# Nanobody substitutions against a Nocardiaceae STAS domain-containing protein

Target, a STAS domain-containing protein from Nocardiaceae: MNNELADPATAAIAKGDVVFIGSSAALEDARTLAGALGHRRADTVDSSIDCAVVDDDVLDGICTATQAALLVQVRALDVPVLTVHDARTRFRIAAGVLSPT

Starting nanobody, numbered sequentially rather than by an antibody scheme: QVQLVESGGGMVQPGGSLRLSCAASGFTFSKSPMSWVRRAPGKGPEWVSTITSYQGLTYYADSVKGRFTISRDNAKNTLYLQMNSLKPEDTALYYCARVGDDYYSEYGMGYWGQGTQVTVSS

Structure prediction before any mutation:
Amino acid sequence: MNNELADPATAAIAKGDVVFIGSSAALEDARTLAGALGHRRADTVDSSIDCAVVDDDVLDGICTATQAALLVQVRALDVPVLTVHDARTRFRIAAGVLSPT
Amino acid sequence: QVQLVESGGGMVQPGGSLRLSCAASGFTFSKSPMSWVRRAPGKGPEWVSTITSYQGLTYYADSVKGRFTISRDNAKNTLYLQMNSLKPEDTALYYCARVGDDYYSEYGMGYWGQGTQVTVSS
Repeated sequence: MNNELADPATAAIAKGDVVFIGSSAALEDARTLAGALGHRRADTVDSSIDCAVVDDDVLDGICTATQAALLVQVRALDVPVLTVHDARTRFRIAAGVLSPT
Repeated sequence: QVQLVESGGGMVQPGGSLRLSCAASGFTFSKSPMSWVRRAPGKGPEWVSTITSYQGLTYYADSVKGRFTISRDNAKNTLYLQMNSLKPEDTALYYCARVGDDYYSEYGMGYWGQGTQVTVSS
């Protein structure tokens, strides 16, 4: 079920909300890319979010209490959890922006 | 230095199966999303499949969905592509690609192997 939500063909037309957990510059860049591709930022976690993008430090437990609480909420949902690097890849696939460089 | 070495290609009849492997070295494989890309004769590169690093989420081009399965073994630094129900249009040079995050790679395909040839013909 989780993998079906990430199908590149359907992701190109699906503009689900994305929650971002962390404070790194790389995370901020990923949020900007997601916004440019039509994804809305979610400030709260519920079953309608498309995915969560989480800093490596937060996944490793180096985080604020608020970030930890958000991650717990996301993990209780059956939604994709992505590192920043995974998220940039997913957003490019969804936008159809895969060609040789 | 990053190295990607593809293997497992060959000649097969339509309906046949092949399993491609990609041996990776020179980077933290377990933290890198990885892709397969193919180049058919006379055509530009075509994205085939991607697998993410954290949860191992998989994505497929429509042309291969249901027939191909991407997987990875982080302990062996190896990426796989299981190809079933092969068709003549699957004939191509198949590349393993590390999805890079450098500024100059718009698509995250910063590094490629040498490729392994897959030929599907009667």

All structures and effects described here are computed predictions, with no experimental confirmation.

## Proline 33 to glutamine, tyrosine 54 to alanine, tyrosine 59 to glutamine

Binder Pro33 in CDR1 rests against target His85 and Thr89. In CDR2, Tyr54 contacts target Leu59, Val81 and Thr83 and hydrogen-bonds to Arg75 and Asp86, while binder Tyr59 meets target Ile93.

Incorporating these substitutions is predicted to reduce affinity, so the starting sequence remains the working design. No reliable binding arrangement emerges, possibly because three rings that supply packing disappear together.

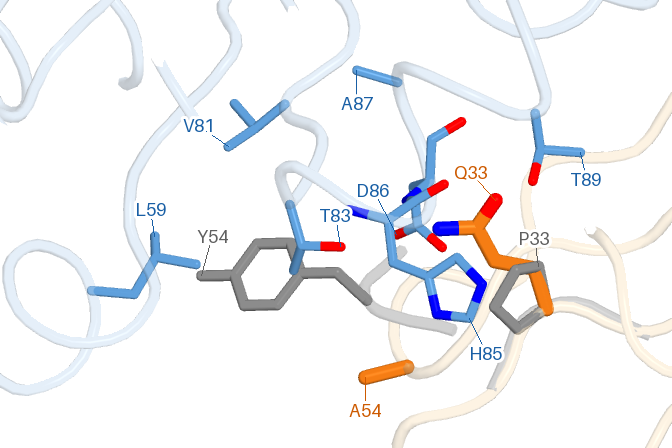
Proline 33 to glutamine and tyrosine 54 to alanine are overlaid on the earlier pose near target Val81, His85 and Asp86, with old side chains gray, new ones orange and target residues blue. Throughout, dashed lines are the polar contacts of just the one model drawn; a bond that most other predictions lack is treated as absent in the text.

## Serine 32 to tyrosine

Ser32 in CDR1 has no consistent target contact. With tyrosine here, predicted binding improves on the working design, and the substitution is kept.

The new ring lies against target His85, and this aromatic packing probably explains the gain. Binder Pro33 also reaches target Asp86, and binder Gly100 hydrogen-bonds to target Arg88. Binder Tyr59 leaves target Ile93, and binder Val99 loses its backbone bond to His85.

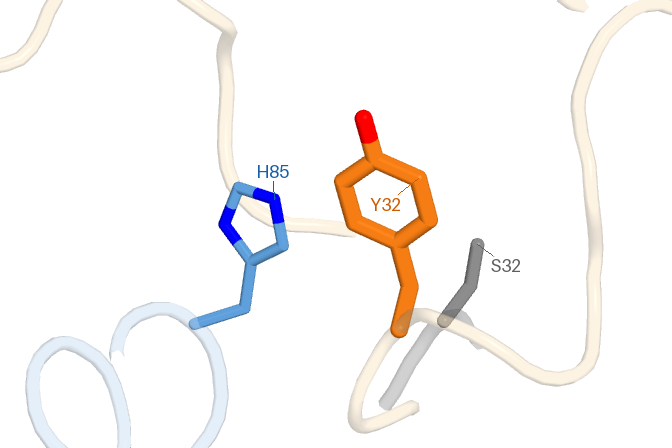
Serine 32 to tyrosine is shown beside target His85.

## Glutamine 55 to valine

Gln55 in CDR2 sits against target Val81 and hydrogen-bonds to its backbone. Valine renders the binder far less potent in the prediction. The candidate cannot be placed with confidence, plausibly because valine's short, nonpolar side chain cannot supply that bond.

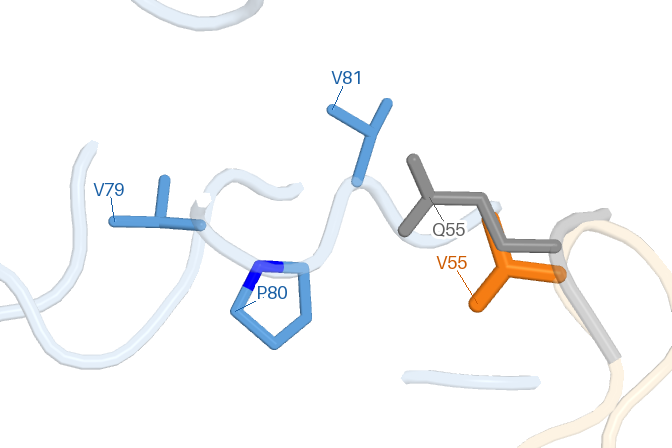
Glutamine 55 to valine is shown with target Val79, Pro80 and Val81.

## Leucine 57 to lysine

Leu57 in CDR2 leans on target Pro80. In the lysine variant, modelled binding is far weaker than in the working design. The pose is uncertain, but a charged side chain is probably a poor partner for proline's nonpolar ring.

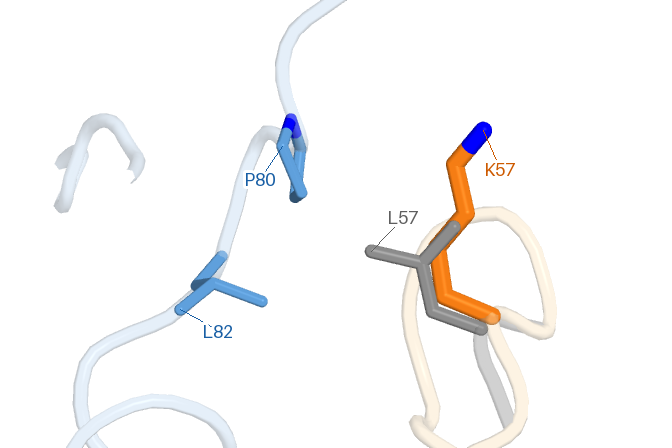
Leucine 57 to lysine is shown with target Pro80 and Leu82.

## Glutamine 55 to phenylalanine

An aromatic ring replaces the CDR2 amide that bonds to the backbone of target Val81. Incorporating phenylalanine is expected to reduce affinity sharply, and no dependable pose results. Small and large hydrophobic replacements fare alike, suggesting that the hydrogen bond matters more than bulk.

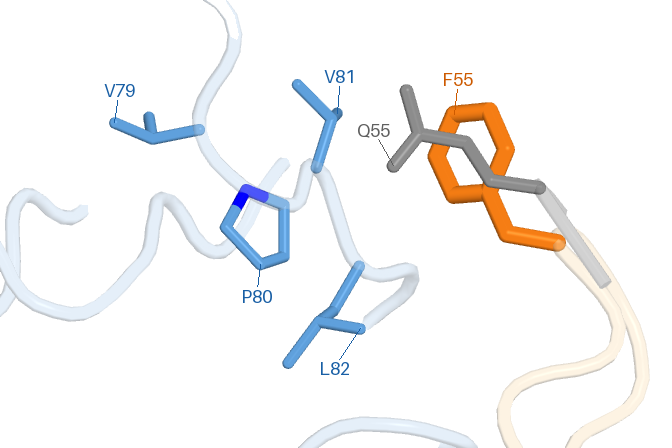
Glutamine 55 to phenylalanine is shown along target Val79 to Leu82.

## Lysine 31 to proline, serine 53 to glycine, tyrosine 59 to phenylalanine

Lys31 in CDR1 grazes target His85. In CDR2, Ser53 bonds to target Asp86 through both backbone and side chain, and Tyr59 now contacts and hydrogen-bonds to target Arg90.

The prediction is a large regression from the working design, with no clear placement. Losing two bonding hydroxyls could be responsible, as could proline and glycine reshaping the loops.

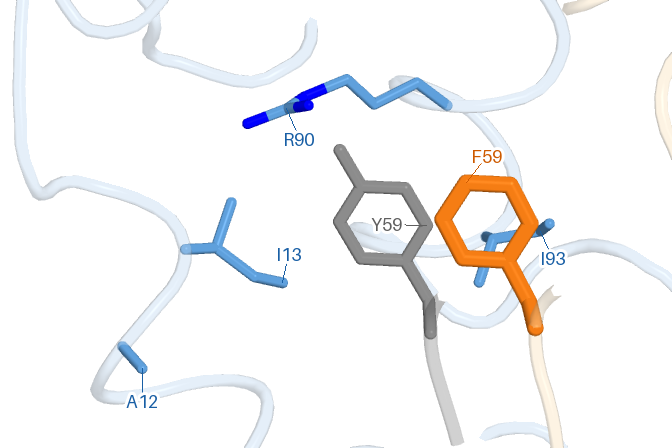
Tyrosine 59 to phenylalanine is shown with target Ile13, Arg90 and Ile93.

## Glutamate 106 to methionine

Glu106 in CDR3 makes only glancing contact with target Arg92. Methionine leaves predicted potency about the same and is not kept. Its backbone bonds to Arg92 while binder Gly100 loses its bond to target Arg88, changes that may cancel out.

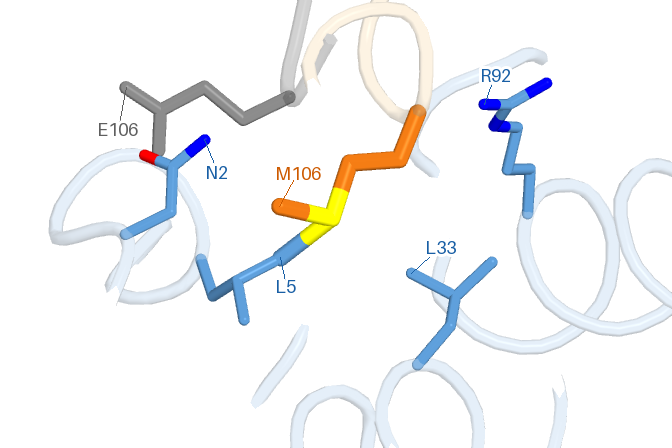
Glutamate 106 to methionine is shown with target Leu5, Leu33 and Arg92.

## Threonine 52 to tryptophan, serine 53 to glutamate, tyrosine 107 to leucine

Thr52 and Ser53 in CDR2 both engage target Asp86, while Tyr107 in CDR3 brushes target Arg92 and Val97. In this variant, computed binding is far weaker than in the working design.

No trustworthy pose is available. Tryptophan may crowd Asp86 and glutamate may repel it, although the three effects cannot be separated.

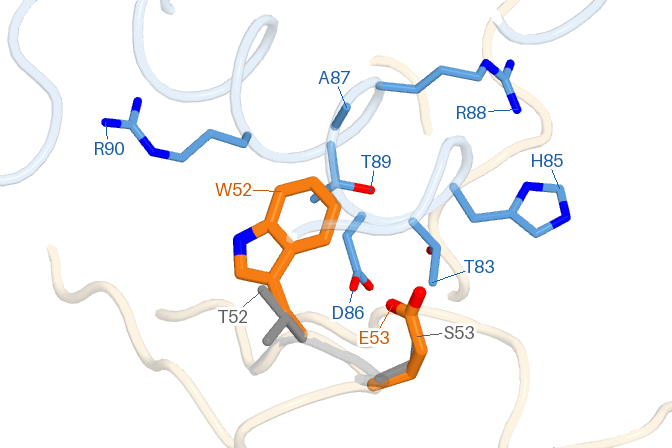
Threonine 52 to tryptophan and serine 53 to glutamate are overlaid on the earlier pose near target His85, Asp86 and Thr89.

## Tyrosine 54 to glutamate

Binder Tyr54 lies against target Leu59 and Val81, hydrogen-bonding to Arg75 and, through its own backbone, Asp86. Incorporating glutamate is predicted to reduce affinity greatly, and the pose is unresolved. Although glutamate could pair with arginine, it probably sacrifices ring packing and brings negative charge near Asp86.

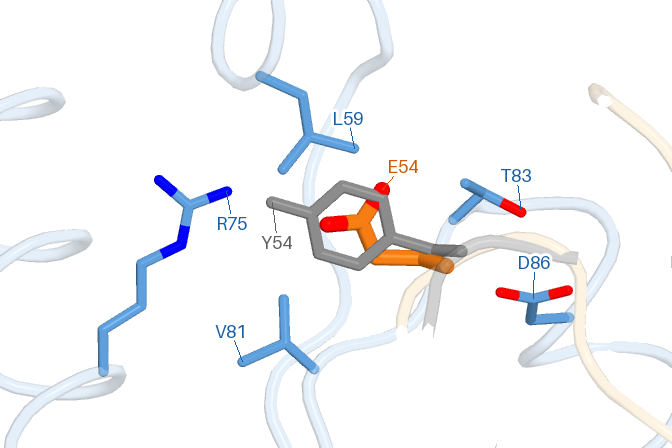
Tyrosine 54 to glutamate is shown with target Leu59, Arg75, Val81 and Asp86.

## Tyrosine 104 to glycine

Tyr104 in CDR3 has no stable partner on the target. With glycine, predicted binding shows essentially no change, and the working design stands. Glycine makes no lasting contact either, so the ring appears dispensable here.

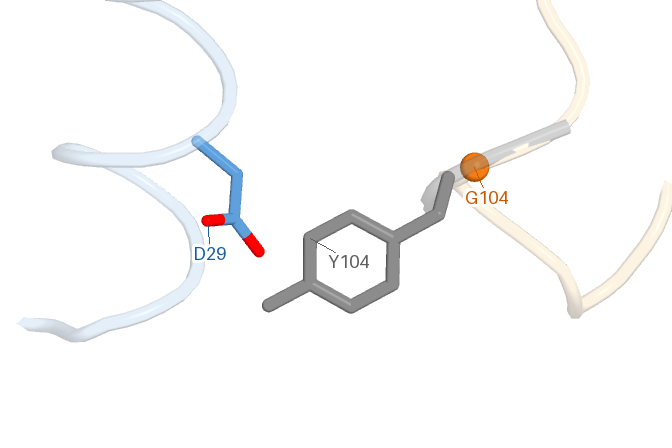
Tyrosine 104 to glycine is shown with target Asp29.

## Valine 99 to aspartate, tyrosine 103 to alanine, tyrosine 104 to phenylalanine

In CDR3, Val99 lightly contacts target His85, Arg88 and Thr89. Binder Tyr103 rests on Arg88, and binder Tyr104 has no regular contact. Together the substitutions render the binder far more potent in the prediction, and all three enter the working design.

Asp99 sits against target Thr89 and hydrogen-bonds to it, while Ala103 and Phe104 make no persistent contacts. The pose shifts: the backbone of binder Gly100 trades target Arg88 for His85 and Thr89, and binder Tyr59 regains target Ile93. A polar residue at 99 and less bulk at 103 may let the loop seat better.

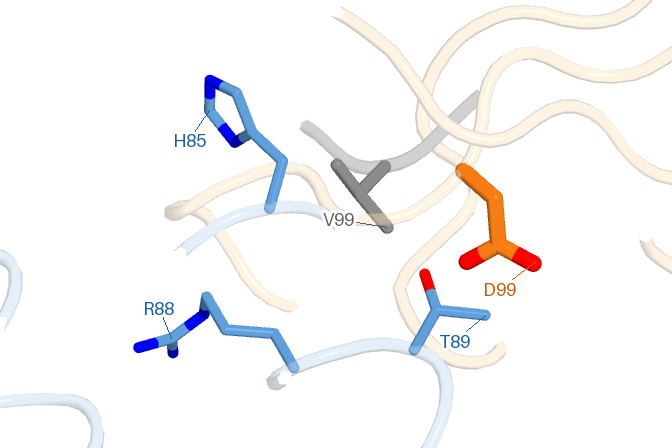
Valine 99 to aspartate is shown with target His85, Arg88 and Thr89.

## Phenylalanine 104 to tyrosine

This candidate restores a hydroxyl to binder Phe104, which lacks a consistent target partner. In the tyrosine variant, modelled binding is about as strong as in the working design, so phenylalanine stays. Tyrosine also finds no partner, suggesting that the preceding gain comes from binder Asp99, Ala103 or both.

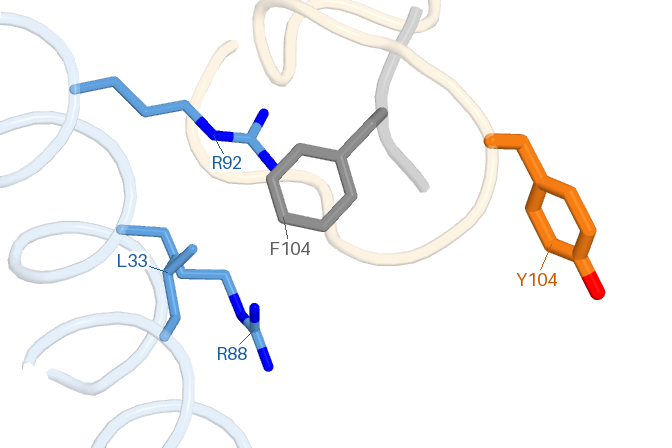
Phenylalanine 104 to tyrosine is shown with target Leu33, Arg88 and Arg92.

## Phenylalanine 104 to histidine

The same unengaged CDR3 position receives a smaller, polar ring. Incorporating histidine is predicted to boost affinity, and it joins the working design.

His104 has no stable target contact, so its own interactions do not explain the gain. The effect may be indirect: framework Glu46 now meets target Pro100, and framework Trp47 forms a backbone-to-backbone hydrogen bond with target Leu98.

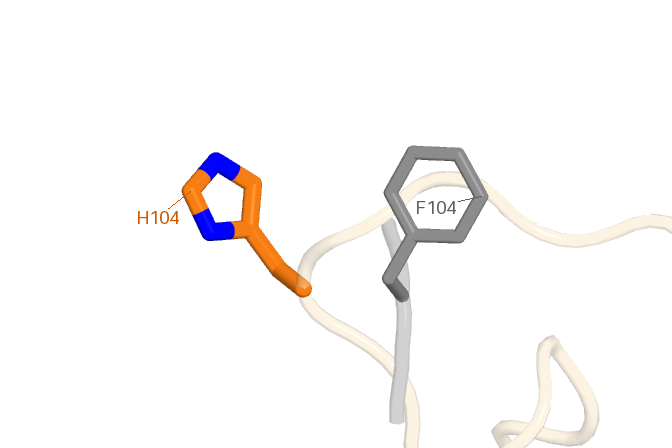
Phenylalanine 104 to histidine is shown with the earlier binder overlaid on the new pose and no target residue close enough to draw.

## Aspartate 102 to tyrosine

Asp102 in CDR3 just reaches target Arg88. With tyrosine, computed binding falls far behind the working design.

The ring settles against Arg88, but binder Pro33, Pro45 and Met109 lose their respective contacts with target Asp86, Leu98 and Arg92. Added bulk may disturb the wider fit, and removing a negative charge near arginine may also cost something.

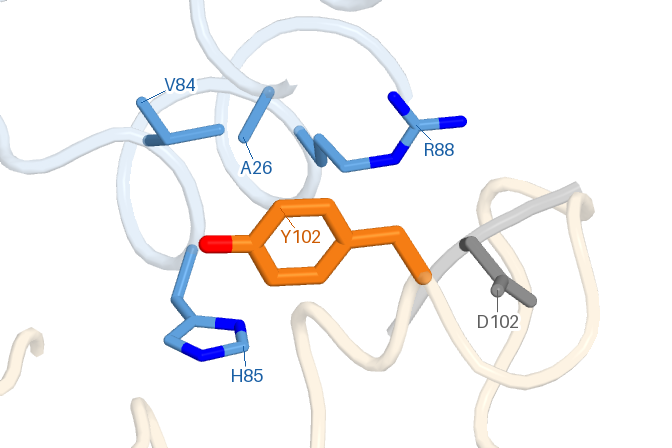
Aspartate 102 to tyrosine is shown with target Val84, His85 and Arg88.

## Serine 53 to asparagine, glycine 100 to aspartate, alanine 103 to valine

Ser53 in CDR2 hydrogen-bonds to target Asp86. In CDR3, the Gly100 backbone bonds to target His85 and Thr89, and Ala103 skims target Arg88. These substitutions are expected to render the binder far less potent.

Asn53 keeps only the backbone bond, Asp100 merely grazes His85, and Val103 has no lasting contact. The pose shifts, adding contacts such as binder Tyr59 against target Arg90, but separating binder Pro33 from Asp86 and Thr89, and binder Pro45 from target Leu98. The lost hydrogen bonds probably contribute, though no substitution is isolated.

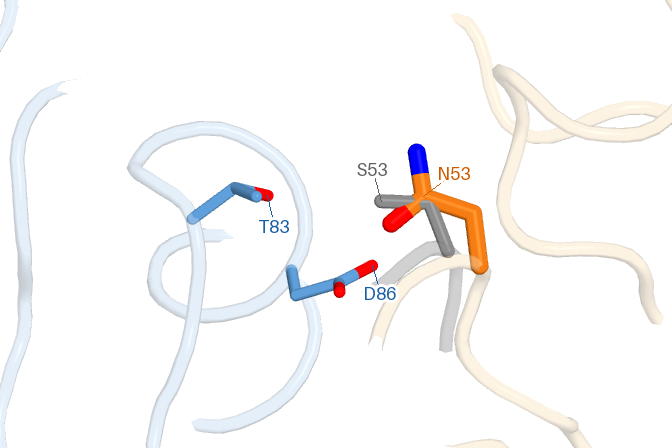
Serine 53 to asparagine is shown with target Thr83 and Asp86.

## Tyrosine 54 to aspartate, glycine 100 to tyrosine, aspartate 101 to tyrosine

Binder Tyr54 engages target Leu59, Arg75, Val81, Thr83 and Asp86. The CDR3 backbone bonds to target His85 and Thr89 at Gly100, and to target Arg88 at Asp101. In this variant, predicted binding is far weaker than in the working design.

No convincing pose emerges. An acid at 54 may be unfavorable, as glutamate appears to be, and two added rings may crowd CDR3.

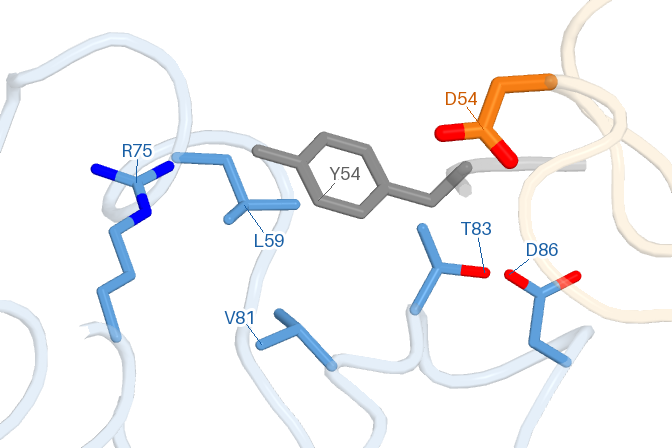
Tyrosine 54 to aspartate is overlaid on the earlier pose near target Leu59, Arg75, Val81 and Asp86.

## The resulting design and the target's preferences

The best candidate carries serine 32 to tyrosine, valine 99 to aspartate, tyrosine 103 to alanine and tyrosine 104 to histidine. It is predicted to bind far better than the start, with a confidently modelled interface.

Its sequence: QVQLVESGGGMVQPGGSLRLSCAASGFTFSKYPMSWVRRAPGKGPEWVSTITSYQGLTYYADSVKGRFTISRDNAKNTLYLQMNSLKPEDTALYYCARDGDDAHSEYGMGYWGQGTQVTVSS

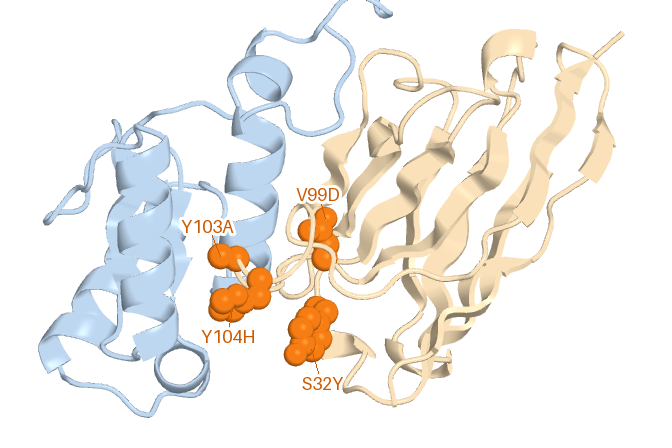
The whole complex shows the target in pale blue and the binder in pale orange, with side chains that differ from the start as orange spheres.

The predictions favor preserving CDR2. Single substitutions support an aromatic Tyr54 beside target Leu59, Arg75 and Val81, a hydrogen-bonding Gln55 at the Val81 backbone, and a nonpolar Leu57 against target Pro80. Combined substitutions suggest keeping the small hydroxyl side chain of Ser53 beside target Asp86.

Around target His85 and Thr89, they favor ring packing from binder Tyr32 alongside Pro33, and a CDR3 combining Asp99, Gly100 and a small Ala103. Asp99 also forms a salt bridge with target Arg92 in the final model. Histidine is preferred at binder position 104, apparently indirectly. Framework Trp47 covers target Ile93 and Leu98, although its contribution is untested.

On the binder, the predictions argue against acids at 54, hydrophobic replacements at 55, lysine at 57 and tyrosine at 102. Less directly, they discourage added bulk at 52, 53 and 100.